# Substitutions in a minibinder against a bacterial DUF402 protein

The target was a bacterial DUF402 domain-containing protein.

Target sequence: MDLQTIIEKKHFLDGTLIEYNCTLVHIEEKLGILKYIVEKPYNISGLILPKGTVTYGFYWTDRRYTLYRWYYRGKNIGNYFNIADRIKLEDNEFHWRDLILDVLVKFDHTPQILDEDELPENIDEELRKYIDQSIDDIMTNFMEILAETDLLI

Starting binder sequence: QRSLRDLLEDARRALERLQRAMDDSESSDDELDDALDDVFDAVFEAMRMAIGDASEEEREELAEMYQQFHDYVEEYQARQ

Co-folded model of the target and the binder:
Amino acid sequence: MDLQTIIEKKHFLDGTLIEYNCTLVHIEEKLGILKYIVEKPYNISGLILPKGTVTYGFYWTDRRYTLYRWYYRGKNIGNYFNIADRIKLEDNEFHWRDLILDVLVKFDHTPQILDEDELPENIDEELRKYIDQSIDDIMTNFMEILAETDLLI
Amino acid sequence: QRSLRDLLEDARRALERLQRAMDDSESSDDELDDALDDVFDAVFEAMRMAIGDASEEEREELAEMYQQFHDYVEEYQARQ
Repeated sequence: MDLQTIIEKKHFLDGTLIEYNCTLVHIEEKLGILKYIVEKPYNISGLILPKGTVTYGFYWTDRRYTLYRWYYRGKNIGNYFNIADRIKLEDNEFHWRDLILDVLVKFDHTPQILDEDELPENIDEELRKYIDQSIDDIMTNFMEILAETDLLI
Repeated sequence: QRSLRDLLEDARRALERLQRAMDDSESSDDELDDALDDVFDAVFEAMRMAIGDASEEEREELAEMYQQFHDYVEEYQARQ
């Protein structure tokens, strides 16, 4: 089976863009799945991602978040919900816009909201409401979302 | 059958090896990566066993080792 490269394009509120080369795992009308291998160790809010960690990225065009699921030596070590909008699955590019807040769910299934102090106090009211609704959805449903994605990978 | 105490001892030894590798100016990136990988393996296995049935003292010891590992990863990343 041929491996297809998809560029993940992460947009920020200030208009900057970061790109990552990923491998396409699955695509359907409203859901795409990408794979990426961590190239060097990272520390994400107390979670260590060793080199060789497999990242599965989930991009739902109709949800208010994306999800990274991290696997090391075949074990899930952490799950990272990105609060996001403008999620688009294009032929060679997946786009999404990072809305600052994230929810980390470690392997012990304890959720933690990250980067609340980075959210501007004067953020647009509609955008703040969107972010809050995404957090509510994630905090209510994260176990079901993780179980749903277990079936896909 | 391995006990949590056995896994904590493995994690302690792996941390000591990592510290020596970090302190040695001759260490290559590959040697540091291997040492980090060894610590992660030992600590992660201990953490999984501790979820079920660890004493408070064992949980505190594991938390200290994980914090030490966290600090080394930050130092490693700062060298990049």

All structures and binding effects described here came from computation, not from experiment.

Design 1. D33E and Q77M were made together. The binder's Asp33 had formed a salt bridge with target Lys51, while Gln77 had hydrogen-bonded to the backbone of target Pro41 and rested against Pro41 and Tyr42. Predicted binding was essentially unchanged, so the starting sequence remained the working design. Glu33 kept the salt bridge, whereas Met77, which cannot donate a side-chain hydrogen bond, only grazed the target.

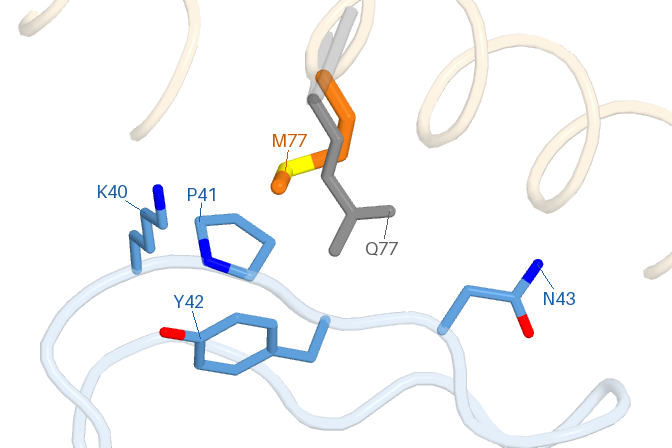
Q77M near target Pro41 and Tyr42, with the old side chain in gray, the new one in orange and target residues in blue. Only one of the repeated predictions is pictured each time, with dashes for its possible hydrogen bonds; a bond that most other predictions lack is treated as absent in the text.

Design 2. E74D shortened a helix 3 glutamate that had lightly brushed target Asn43. Predicted binding was reduced, and Glu74 stayed. No reliable bound arrangement emerged, leaving the loss unexplained.

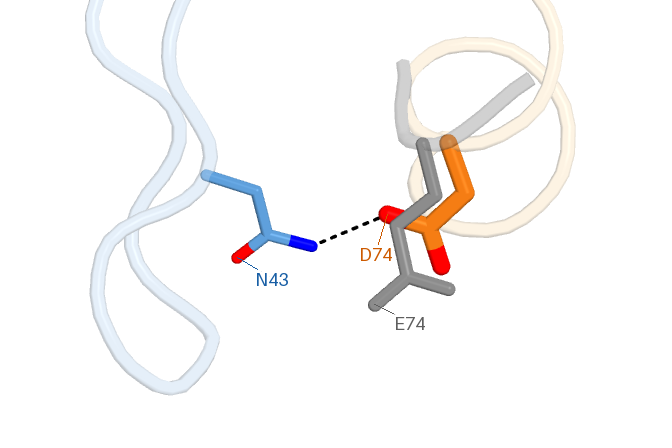
E74D beside target Asn43.

Design 3. H70V replaced a helix 3 histidine that had hydrogen-bonded to target Asn43 and lain against Asn43, Gly46 and Ile48. The result was level with the working design by the score and was not kept. Val70 touched only Ile48, suggesting that the histidine's hydrogen bond was dispensable.

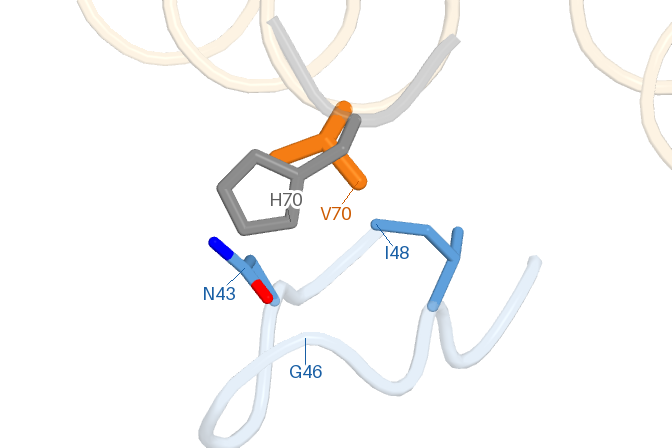
H70V with target Asn43, Gly46 and Ile48.

Design 4. F44I and M47S altered helix 2, where Phe44 had contacted target Lys75, Ile77 and Phe107, and Met47 had also met Phe107. The pair proved inferior by the score and was dropped. The complex could not be modelled with confidence. Smaller side chains may have left this largely nonpolar patch poorly covered, but their separate effects were unknown.

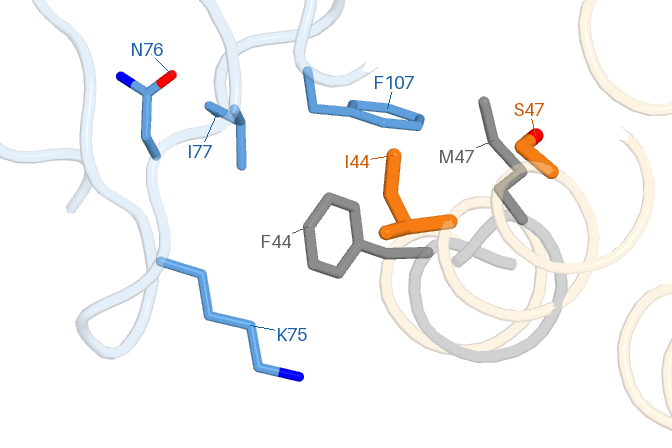
F44I and M47S with target Lys75, Ile77 and Phe107.

Design 5. H70I and Q77N changed the histidine facing target Asn43, Gly46 and Ile48, and the glutamine bonded to the target's Pro41 backbone. Predicted binding was greatly improved, and this became the working design. Ile70 sat against target Ile48, and Asn77 preserved the backbone hydrogen bond. Elsewhere, binder Arg48 reached target Phe107 and binder Ile51 reached target Asp108, while some contacts with target Arg73 disappeared. A better hydrophobic fit and a shorter amide may both have helped, but neither substitution was tested alone.

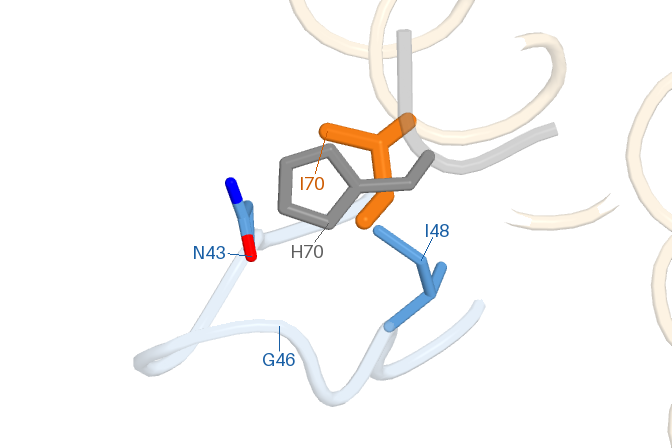
H70I with target Asn43, Gly46 and Ile48.

Design 6. F44L exchanged the ring spanning target Lys75, Ile77 and Phe107 for an aliphatic side chain. This reduced predicted binding, so Phe44 was retained. Leu44 reached only Phe107, and binder Asp37 lost its hydrogen bond to target Tyr72. Hydrophobicity alone apparently could not replace the ring's breadth.

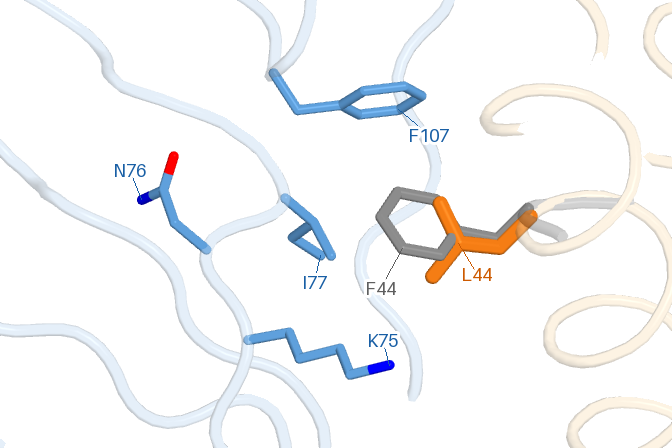
F44L with target Lys75, Ile77 and Phe107.

Design 7. R48E reversed the charge of a helix 2 residue that had leaned on target Phe107. The design was superior by the score, and Glu48 was carried forward. It kept the Phe107 contact and added a salt bridge to target Lys75. An acid probably suited the neighborhood of that lysine better than another positive charge.

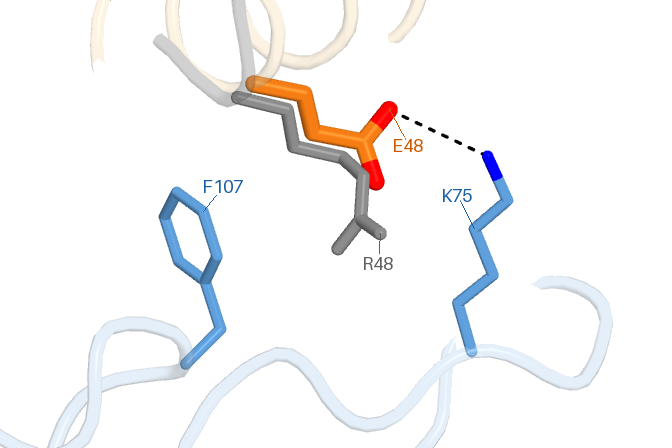
R48E with target Lys75 and Phe107.

Design 8. L36A and D37Q changed adjacent helix 2 residues. Leu36 had skimmed target Pro41, and Asp37 had hydrogen-bonded to target Tyr72. Predicted binding was reduced, and neither was adopted. Ala36 made no lasting contact, while Gln37 bonded to the backbone of target Lys51 instead. Either the smaller residue at 36 or the longer, redirected one at 37 could have been responsible.

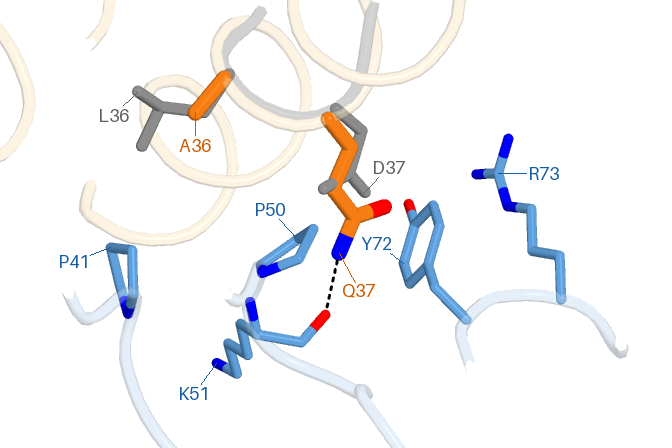
D37Q and L36A with target Pro41, Lys51, Tyr72 and Arg73.

Design 9. Y76W enlarged the helix 3 aromatic residue that had rested on target Pro41. By the score it was inferior, and Tyr76 remained. Trp76 had no stable contact with the target. Aromatic rings often stack well on proline, but the bulkier indole presumably could not take up the same position.

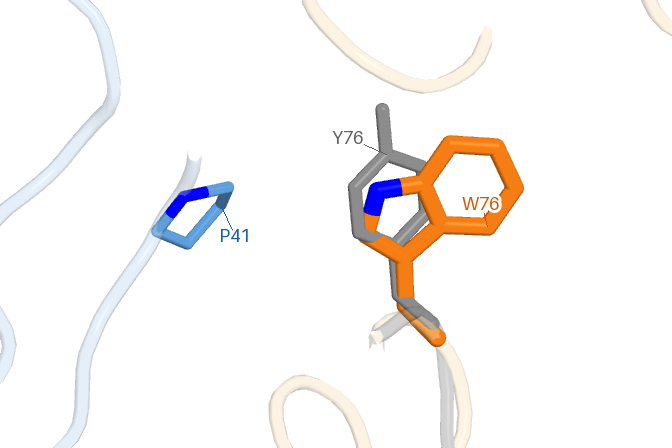
Y76W beside target Pro41.

Design 10. I70N put a polar amide in place of the isoleucine touching target Ile48. The substitution reduced predicted binding and was discarded. Asn70 contacted and hydrogen-bonded to target Asn43, but both it and binder Phe40 were now off Ile48. The new bond seemed a poor trade for covering that hydrophobic side chain.

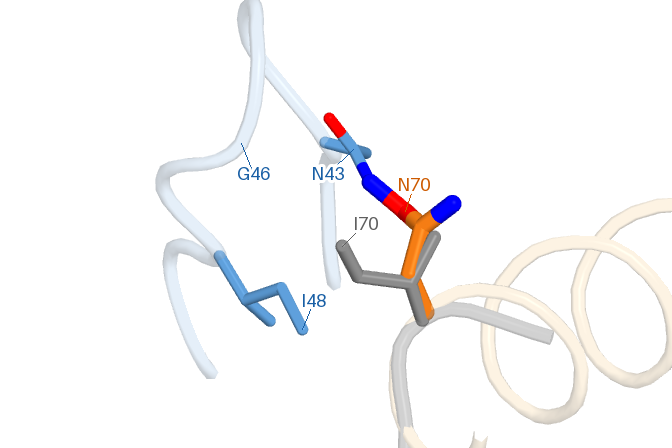
I70N with target Asn43, Gly46 and Ile48.

Design 11. D37G removed the side chain that had hydrogen-bonded to target Tyr72. Predicted binding was improved, and Gly37 entered the working design. The glycine hardly touched the target, but binder Asp38 gained a salt bridge with target Arg73, and binder Asp41 settled against the same arginine. Binder Val73 lost contact with target Pro41. Although glycine usually destabilizes helices, the space it freed may have let the neighboring acids engage Arg73.

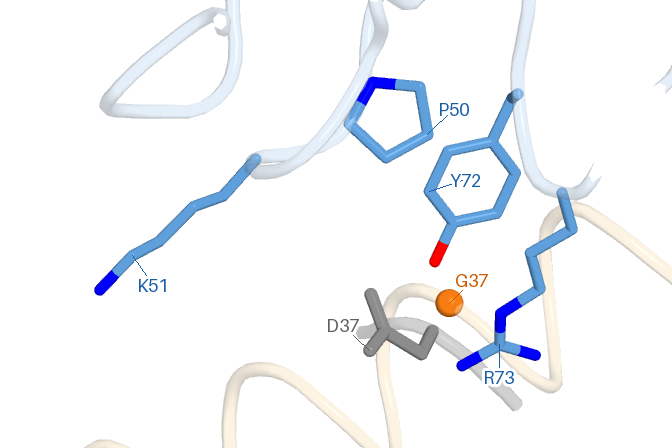
D37G with target Pro50, Lys51, Tyr72 and Arg73.

Design 12. L36M, I51L and Y66N came together. Leu36 had marginal contact with target Pro41, Ile51 had met target Phe107 and Asp108, and Tyr66 on helix 3 had touched target Gly46 and hydrogen-bonded to the Gly46 and Ile48 backbone. The combination was superior by the score and became the working design. Met36 and Leu51 kept their predecessors' contacts, while Asn66 lost the hydrogen bonds and binder Ile70 gained contact with Gly46. Removing the tyrosine may have made room for Ile70, though no single substitution could be credited.

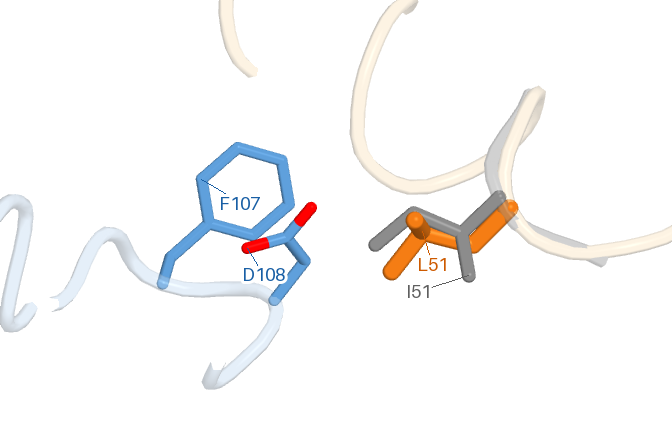
I51L with target Phe107 and Asp108.

Design 13. A21G altered a helix 1 alanine with no persistent target contact. It left predicted binding about unchanged, and Ala21 was kept. Gly21 likewise stayed clear of the target, which probably explained the neutral result, although binder Met36 now rested on target Pro41.

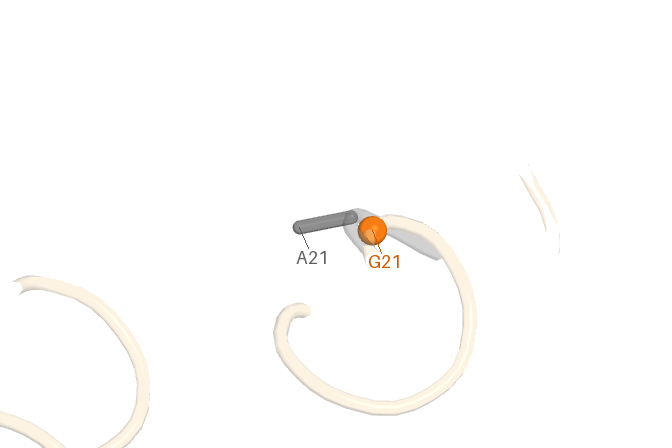
A21G, with no target residue close enough to be drawn.

Design 14. D41R, F44Y and L51Y ran along helix 2. Asp41 had formed a salt bridge with target Arg73, Phe44 had covered target Lys75, Ile77 and Phe107, and Leu51 had contacted target Phe107 and Asp108. Predicted binding was reduced, and all three were rejected. Arg41 placed a positive charge near Arg73, Tyr44 lost Lys75, and Tyr51 only brushed target Thr110. Binder Glu74 also lost a hydrogen bond it had acquired with target Asn43. Charge repulsion was a plausible cause, but could not be separated from the altered packing.

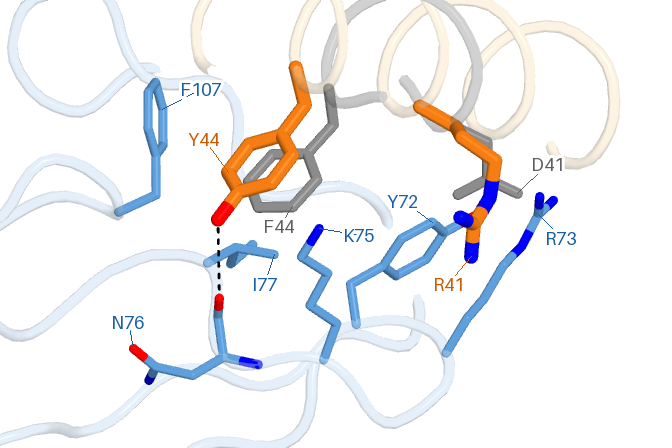
F44Y and D41R with target Arg73, Lys75, Ile77 and Phe107.

Design 15. F44V placed a small branched residue where the ring had contacted target Lys75, Ile77 and Phe107. It was inferior by the score, so the working design stood. Like leucine before it, Val44 reached only Phe107, again suggesting that the site needed a broad side chain. The bond from binder Glu74 to target Asn43 was also lost, and new contacts with target Gly46 and Pro41 apparently did not compensate.

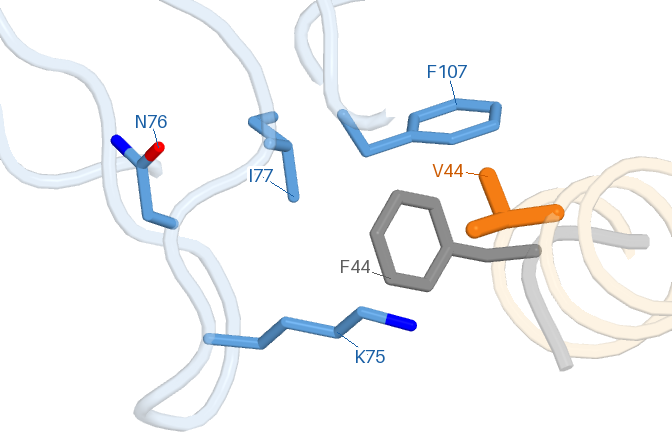
F44V with target Lys75, Ile77 and Phe107.

Design 16. F40Y and L51K introduced polar groups into helix 2. Phe40 had nestled among target Ile48, Pro50, Tyr72 and Ile77, and Leu51 had lain against target Phe107 and Asp108. Predicted binding was sharply reduced, and the pair was set aside. Both new residues kept those partners, but the salt bridge from binder Glu48 to target Lys75 vanished. Burying a hydroxyl may have been costly, or the binder's new lysine may have diverted Glu48; the paired change could not distinguish these explanations.

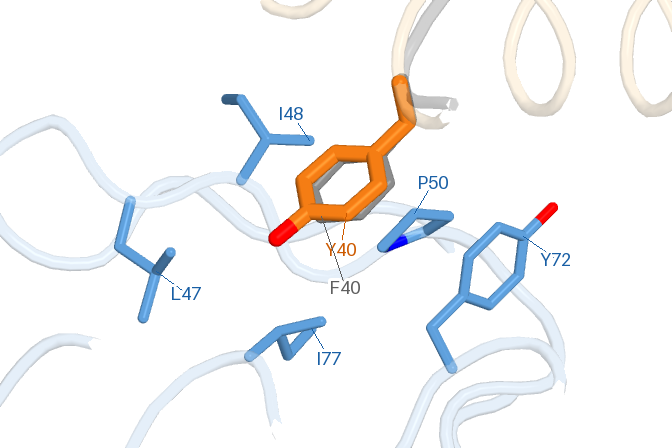
F40Y with target Ile48, Pro50, Tyr72 and Ile77.

The best overall was design 12, carrying L36M, D37G, R48E, I51L, Y66N, H70I and Q77N. Its predicted binding was greatly improved over the start, and its interface was modelled with confidence.

Final binder sequence: QRSLRDLLEDARRALERLQRAMDDSESSDDELDDAMGDVFDAVFEAMEMALGDASEEEREELAEMNQQFIDYVEEYNARQ

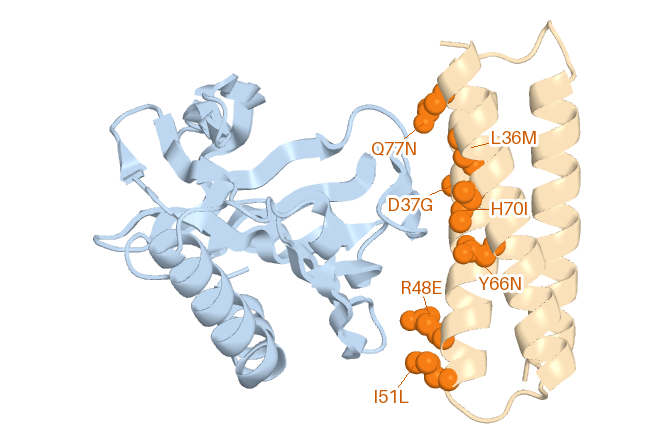
The final complex, with the target in pale blue, the binder in pale orange and side chains that differ from the start as orange spheres.

Against this target, the predictions favored a hydrophobic center on binder helices 2 and 3. Phe40 sat among target Ile48, Pro50, Tyr72 and Ile77, while Phe44 spanned target Lys75, Ile77 and Phe107, with the nonpolar Met47 and Leu51 also covering Phe107. On helix 3, Phe69, Ile70 and Val73 surrounded target Ile48, and Tyr76 lay on target Pro41.

Around that center, the favored design matched binder acids to target bases: Asp33 to Lys51, Asp38 and Asp41 to Arg73, and Glu48 to Lys75, with glycine preferred to aspartate at binder position 37. Binder Glu74 and Asn77 supplied hydrogen bonds to target Asn43 and the Pro41 backbone, respectively. The predictions disfavored smaller aliphatic residues at binder position 44, asparagine at 70, aspartate at 74 and tryptophan at 76. Tyrosine at 40, arginine at 41 and lysine or tyrosine at 51 also looked worth avoiding, though each was tried only alongside other substitutions.